The target is the hydrogenase maturation factor HypA: MHEISLMAEVIQLVSEDAKLKGINKIEKIELTVGDLSNVLHDALELAFIYFKEEGLVSENATLHINREKASALCMTCKNIFEPDYRIAFCPECKTPSSRMISGESFMVNSYEGSE

The starting design is a 93-residue minibinder: NKERREKKLEDLERNLRLAVRRARIARRTAREEGLDSPETDRAIKESVEKSVRKIVGQVKDEVKEDKEDVKRRYREILKEFGIEHVVDEVLDQ

Structure prediction before any mutation:
């Protein structure tokens, strides 16, 4: 399941960065996860709980997921709209000539920890 | 100031590495599911390219004085997916 692998990579990267700053206990991780990222929020939460139980973050650590809403730009009429899938049909022009402008992110916004 | 710029560079590095690792997972998953193909490889490349453009674009004004260091540091990581040019394109806008 790729959400477990993704969460492992997130915790590893955060932990490596935190150690350089003298932070040994991760208490919070804040992510941005887009609607079109192919990442299931519930599966990501379960993965976080699994790694918390394994001791990779503080036992009271929390995961905060910020949703990035999907949006697309019609290259014909410049309308900005919410696409149904990765195929963005402009509701005004009824064309598939659109470009995604948001919704595909998977990023670490911030983390918190203690020594 | 210098401290804020250093934090932005650290955030950039972390999220670029995450984008690349996510692309590797997608490639492995496609192979395991019998879906690897030239079309799937192109889709993964386009996806990671979009991610890199967004990550760099969000901080480009804060890191443009360091852009040659950014290019040098991440050229090898981005080369794996043939997108080493993306940082140049975003930072030179």
């Amino acid at each position: 399941m790729h959400e477990i692998s993704l969460m492992a990579e997130v915790i590893q990267l955060v932990s490596e960065d935190a150690k350089l700053k003298g932070i040994n206990k991760i208490e919070k991780i804040e992510l941005t996860v887009g609607d079109l990222s192919n990442v299931l929020h519930d599966a990501l939460e379960l993965a976080f709980i699994y790694f918390k139980e394994e001791g990779l973050v503080s036992e009271n650590a929390t995961l905060h997921i910020n949703r990035e809403k999907a949006s697309a730009l019609c290259m014909t009429c410049k309308n900005i709209f919410e696409p149904d899938y990765r195929i963005a049909f402009c509701p005004e022009c009824k064309t598939p000539s659109s470009r995604m402008i948001s919704g595909e992110s998977f990023m670490v916004n911030s983390y918190e920890g203690s020594e | 100031n210098k401290e804020r710029r250093e934090k932005k560079l650290e955030d950039l590095e972390r999220n670029l590495r995450l984008a690349v690792r996510r692309a590797r997972i997608a490639r492995r998953t496609a192979r395991e599911e019998g879906l690897d193909s030239p079309e799937t490889d192109r889709a993964i490349k386009e996806s990671v390219e979009k991610s890199v453009r967004k990550i760099v674009g969000q901080v480009k004004d804060e890191v443009k004085e360091d852009k040659e260091d950014v290019k040098r540091r991440y050229r090898e990581i981005l080369k794996e997916f043939g997108i080493e040019h993306v940082v140049d394109e975003v930072l030179d806008q």

The site on HypA combines a helical face, running from Ser5 to Lys21, with nearby strands and loops. It offers nonpolar side chains such as Leu6, Leu13, Phe106, Met107 and Val108, and acidic ones such as Glu9, Asp17, Glu68 and Glu104. The binder meets it mainly through helix 1, with further contacts from helix 2. Every structure and binding effect described here is predicted by computation rather than measured. Each mutation is made on the best design so far, the incumbent, and compared with it.

Q: Is the binder's Lys54Glu variant predicted to bind HypA more tightly than the starting design?

A: No; predicted binding is weaker. Lys54, on binder helix 2, forms a salt bridge with target Glu68, whereas the variant cannot be placed on the target with confidence. Reversing the charge probably turns an attraction into a repulsion. The starting design remains the incumbent.

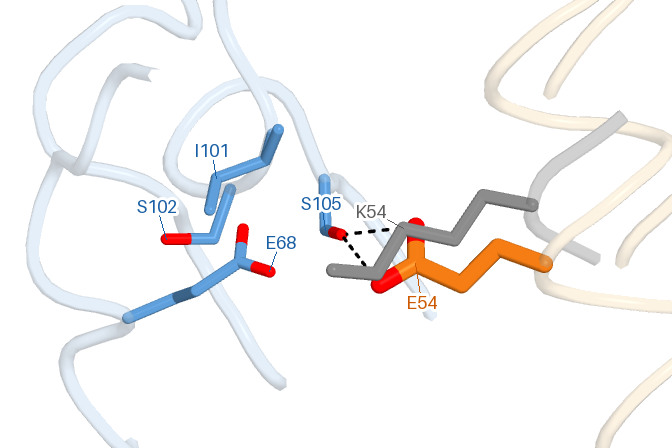
Lys54Glu near target Glu68 and Ser105, with the old side chain in gray, the new one in orange and target residues in blue. These views use one predicted model apiece and draw its polar contacts as dashes; a bond that most other predictions lack is treated as absent in the text.

Q: Does the Asn15Phe variant lose predicted affinity for the target?

A: Yes, computed affinity drops. Asn15, on binder helix 1, rests against target Met107 and hydrogen-bonds to the backbone of target Val108. A phenyl ring cannot make that bond, which may be why no reliable complex emerges. Asn15 stays.

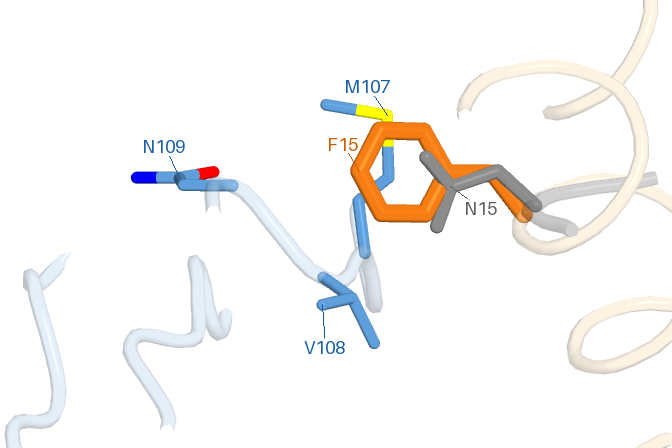
Asn15Phe, overlaid on the incumbent's pose, beside target Met107, Val108 and Asn109.

Q: What is the predicted effect of Ile25Asn on binding?

A: Negative. Ile25, on binder helix 1, lies against target His2, Ser5 and Leu6, and with asparagine the binder's placement becomes uncertain. A polar amide is likely a poor substitute for a hydrocarbon side chain here. The mutation is dropped.

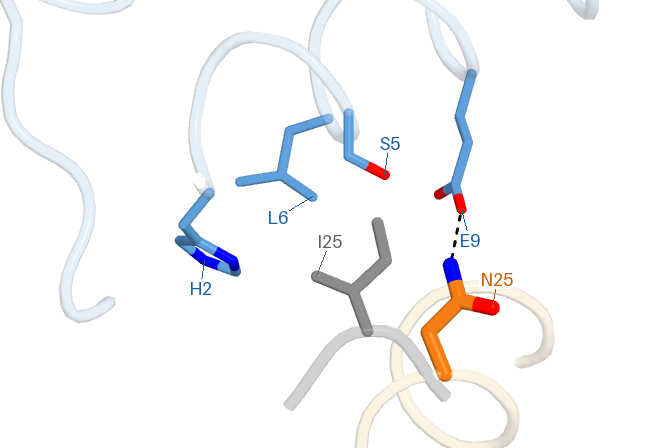
Ile25Asn with target His2, Ser5, Leu6 and Glu9.

Q: Is the Asn15Val design expected to be a stronger or weaker binder than the incumbent?

A: Weaker, by prediction. No dependable bound arrangement is found. Valine is close to asparagine in size, but its side chain cannot hydrogen-bond to target Val108, so bulk alone seems not to be the problem. The incumbent is unchanged.

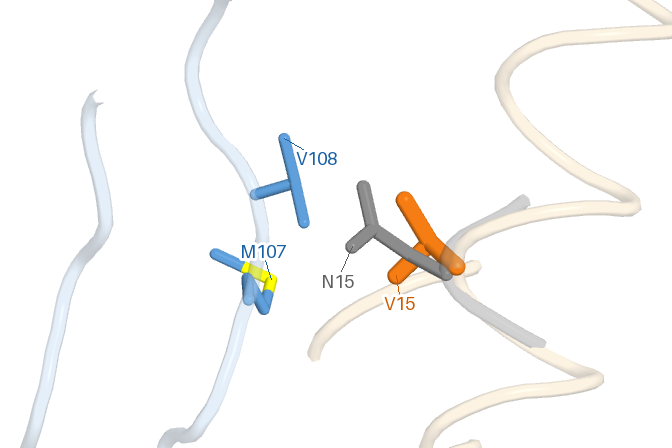
Asn15Val, superimposed on the incumbent's pose, next to target Met107 and Val108.

Q: Does Glu10Lys make this a better or a worse binder in the prediction?

A: A worse predicted binder. Glu10, on binder helix 1, forms a salt bridge with target Lys21 but also sits near the like-charged target Asp17. Lysine reverses both charge pairings, and the variant has no well-defined pose. The attraction to Lys21 may matter more than the repulsion from Asp17, and Glu10 is kept.

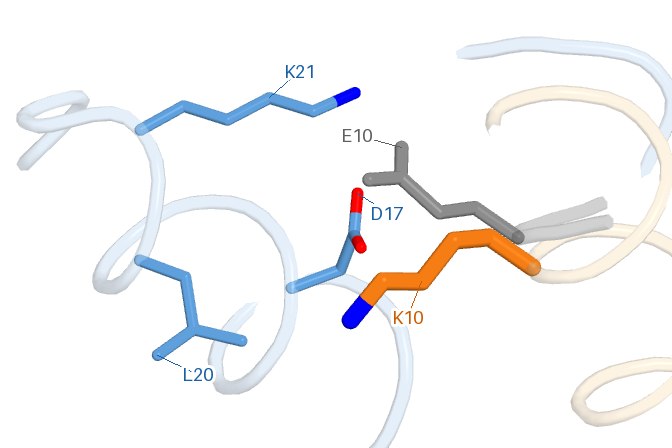
Glu10Lys with target Asp17, Leu20 and Lys21.

Q: Does Arg14Leu enhance modelled binding to the target?

A: Yes, it greatly enhances modelled binding. Arg14, on binder helix 1, forms a salt bridge with target Asp17; leucine instead nestles against target Leu13 and Val108. The close approach of binder Glu10 to Asp17 also disappears. Covering a nonpolar patch plausibly pays more than a salt bridge that competes with water. This design becomes the incumbent.

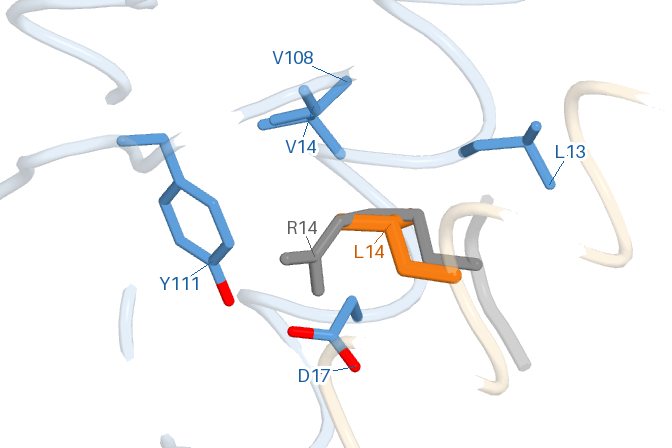
Arg14Leu among target Leu13, Asp17, Val108 and Tyr111.

Q: With Leu14 in place, is the Asn15Trp variant predicted to bind more tightly than the incumbent?

A: No; predicted binding is far weaker. In the incumbent, Asn15 still touches target Met107 and bonds to the backbone of Val108. Tryptophan gives no trustworthy pose. Its ring carries a hydrogen-bond donor, but probably has neither the size nor the geometry to replace the small amide. Asn15 is retained.

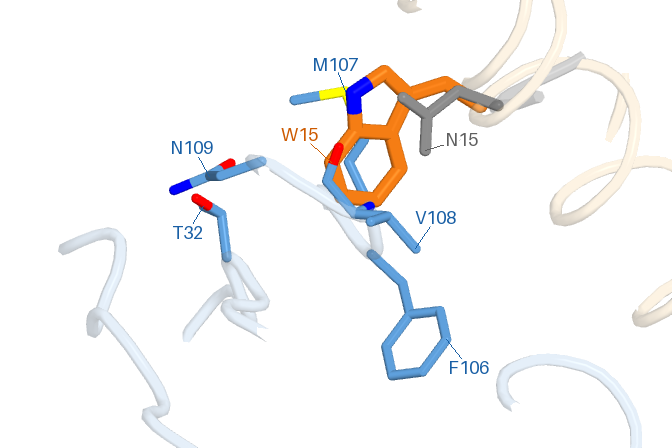
Asn15Trp, placed on the incumbent's pose, near target Thr32, Phe106, Met107 and Val108.

Q: Does the Ile25Leu variant lose computed affinity for HypA?

A: No, it gains computed affinity. Both side chains contact target Ser5 and Leu6, so the visible differences lie elsewhere. Binder Leu14 now reaches target Asp17 and Tyr111, and binder Leu18 trades target Val10 for Met107. Binder Arg21 stops packing against target Glu9, and binder Arg22 loses its hydrogen bond to the backbone of target Ser37. Leucine's shape and greater preference for helices may let helix 1 settle more favorably. Ile25Leu is carried forward.

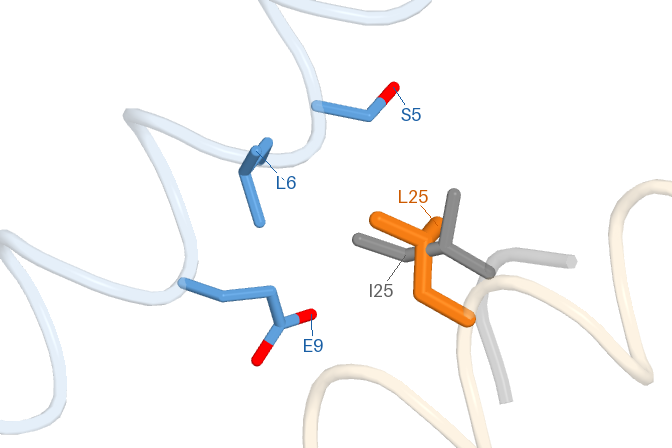
Ile25Leu beside target Ser5, Leu6 and Glu9.

Q: What is the expected effect of Arg22Asn on binding, in brief?

A: Strongly negative, as computed. Arg22, on binder helix 1, leans on target Leu6 and Phe106, and the asparagine variant finds no convincing position on the target. Arginine's long hydrocarbon stem probably supplies nonpolar contact that a short polar side chain cannot. The incumbent stands.

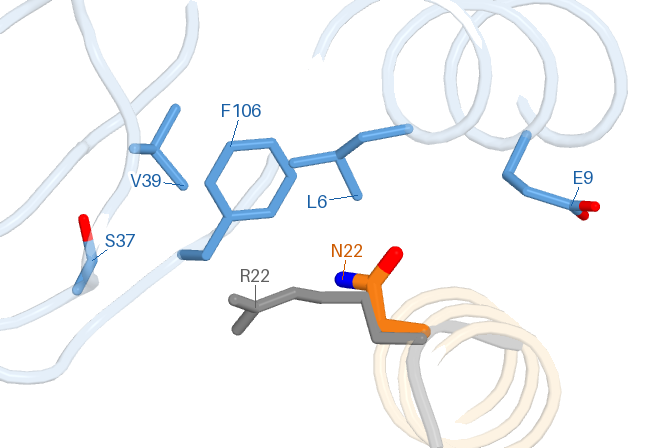
Arg22Asn, overlaid on the incumbent's pose, with target Leu6, Ser37 and Phe106.

Q: Is the Leu12Val design modelled as a stronger or weaker binder than the incumbent?

A: Stronger, in the model. Position 12 is on binder helix 1, but neither residue there keeps a consistent contact with HypA. Elsewhere, binder Arg21 gains packing against target Glu9 and Gln12, while binder Leu25 loses touch with target Leu6. A small shift of the helix is possible, though the contacts do not clearly explain the gain. Val12 joins Leu14 and Leu25 in the incumbent.

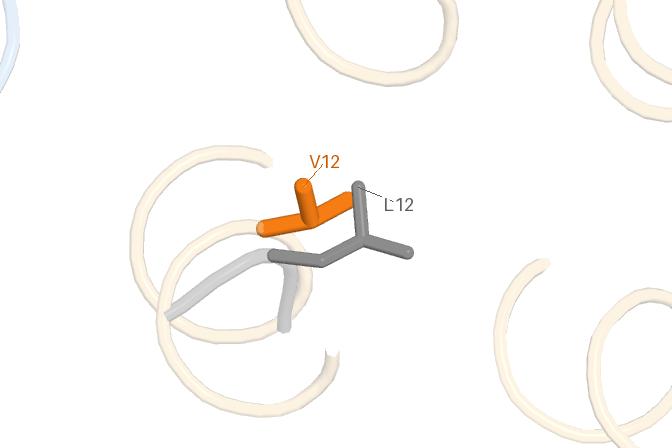
Leu12Val, with no target residue near enough to be drawn.

Q: Would Arg22Leu be expected to make a better or a worse binder?

A: Neither; predicted binding stays comparable. Leucine preserves the contacts with target Leu6 and Phe106 and adds one with Glu9, against which binder Arg21 no longer packs. This suggests that position 22 depends more on aliphatic surface than on positive charge. With no clear gain, the incumbent keeps Arg22.

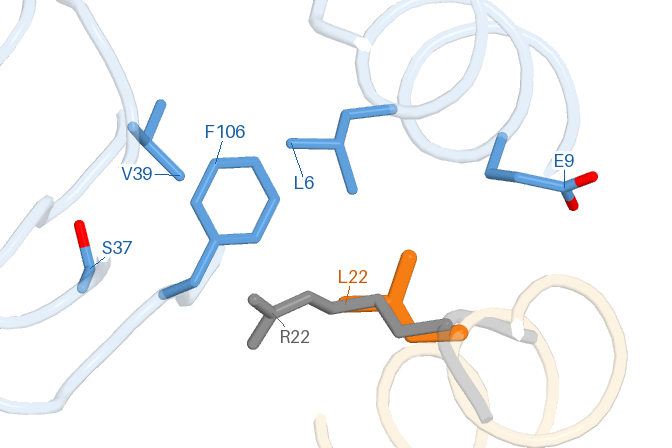
Arg22Leu among target Leu6, Glu9, Val39 and Phe106.

Q: Does Ile83Val enhance predicted binding to the target?

A: No, predicted binding is essentially unaltered. Neither side chain at this position on binder helix 4 makes lasting contact with HypA. Binder Lys50 picks up packing against target Glu104, without evident benefit. The mutation is not carried forward.

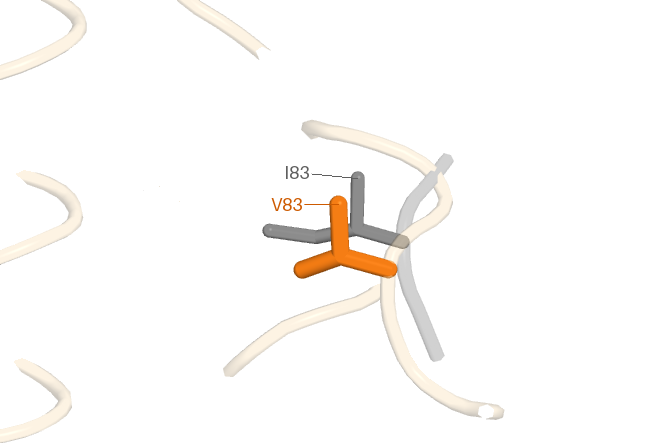
Ile83Val, with no target residue within drawing range.

Q: Is the Asn15Leu variant computed to hold the target more tightly than the incumbent does?

A: No; computed binding is much weaker. Leucine could in principle lie against target Met107 as asparagine does, but its side chain offers nothing to the backbone of target Val108. The complex is no longer modelled with confidence, suggesting that nonpolar contact cannot replace that hydrogen bond. The incumbent holds.

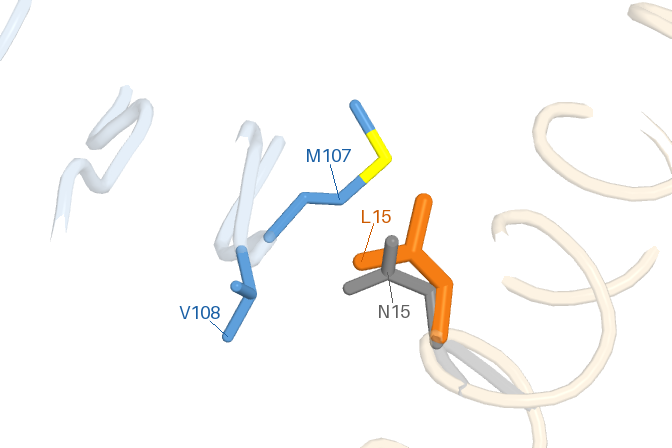
Asn15Leu, superimposed on the incumbent's pose, beside target Met107 and Val108.

Q: Does the Arg22Tyr variant lose modelled affinity for the target?

A: Yes, modelled affinity falls sharply. Like arginine, tyrosine contacts target Leu6 and Phe106, and it also touches Met1 and hydrogen-bonds to the backbone of Ser37. Binder Leu25 and Lys50 gain packing against target Leu6 and Glu104 respectively, while binder Leu14 and Arg21 lose theirs against target Asp17 and Gln12. These changes do not readily explain so large a drop, although a rigid ring might disturb how the helix sits. Arg22 stays.

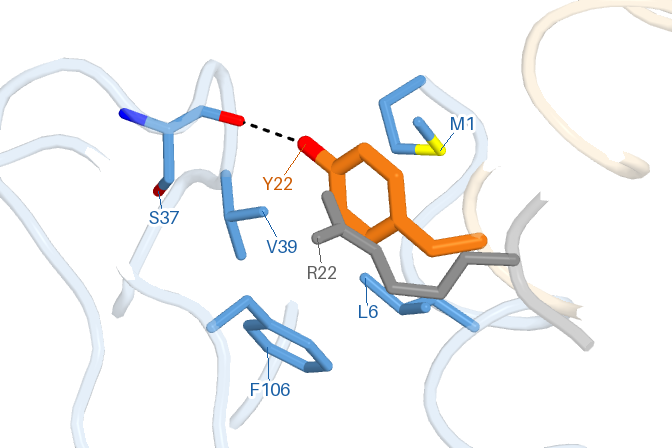
Arg22Tyr with target Met1, Leu6, Ser37 and Phe106.

Q: In short, what does Asn15Lys do to predicted binding?

A: The predicted effect is strongly negative. Asparagine's fit against target Met107 and Val108 gives way to an uncertain pose. Lysine can donate hydrogen bonds, but it is probably too long for this backbone contact, and its charge would be costly to shield from water. The mutation is set aside.

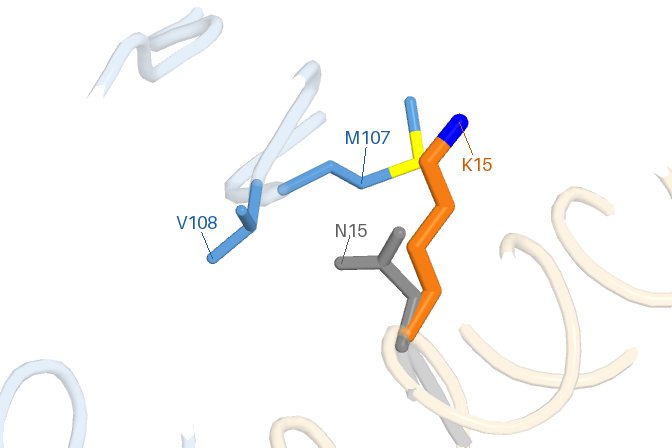
Asn15Lys, placed on the incumbent's pose, near target Met107 and Val108.

Q: Made on the incumbent carrying Val12, Leu14 and Leu25, does Asn15Phe give a stronger or weaker predicted binder?

A: A far weaker one, as predicted. As on the starting design, phenylalanine removes the amide beside target Met107 and Val108, and no reliable pose results. Gains elsewhere apparently do not make the backbone hydrogen bond dispensable. The incumbent is unchanged.

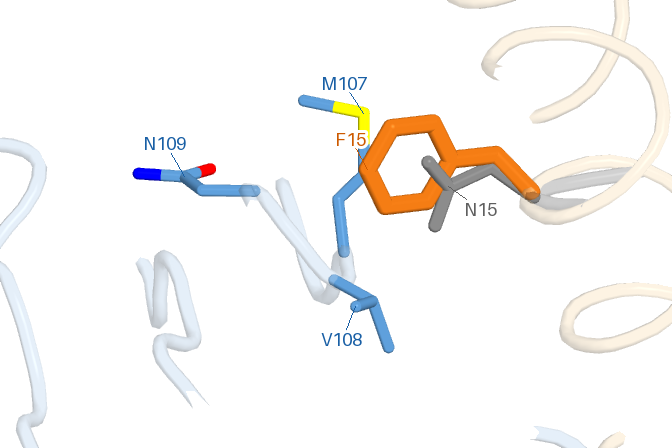
Asn15Phe, overlaid on this incumbent's pose, with target Met107, Val108 and Asn109.

The best design overall carries Leu12Val, Arg14Leu and Ile25Leu: NKERREKKLEDVELNLRLAVRRARLARRTAREEGLDSPETDRAIKESVEKSVRKIVGQVKDEVKEDKEDVKRRYREILKEFGIEHVVDEVLDQ

It is predicted to bind far better than the starting design, and its interface is modelled with confidence.

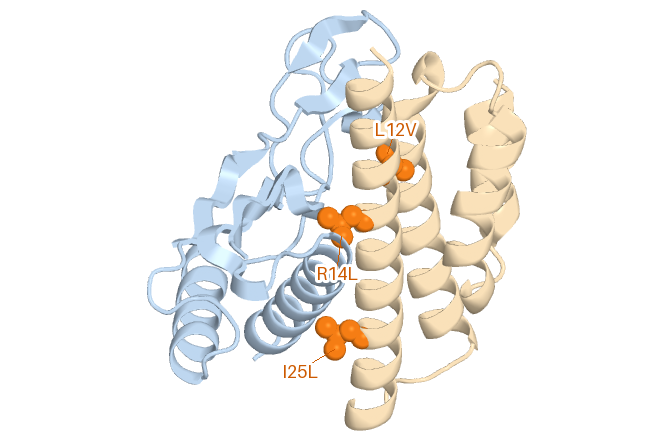
The whole final complex, with HypA in pale blue, the binder in pale orange and the side chains that differ from the start as orange spheres.

Against HypA, the predictions favor a helix that lays aliphatic side chains across the target's helical face and the adjoining strand. Binder Leu14, the source of the largest gain, covers target Leu13, Asp17 and Val108, and binder Leu18 covers target Leu13, Phe106 and Met107. At binder position 25, beside target Ser5, leucine is preferred to isoleucine. Position 22, over target Leu6 and Phe106, accepts arginine or leucine about equally. Valine is favored over leucine at position 12, apparently for an indirect reason.

The predictions also favor specific polar partners. Binder Asn15, bonded to the backbone of target Val108, outperforms every replacement tried. Binder Glu10 pairs with target Lys21, and binder Lys54 pairs with target Glu68 while hydrogen-bonding to Ser105. Binder Arg21 forms salt bridges with target Glu9 and Glu16, and binder Lys50 with target Glu104, although these positions, like Leu18, are untested by mutation.

The changes to avoid, on these predictions, are charge reversal at binder positions 10 and 54, asparagine at 22 or 25, tyrosine at 22, and any trade of Asn15 for a nonpolar, aromatic or long charged side chain.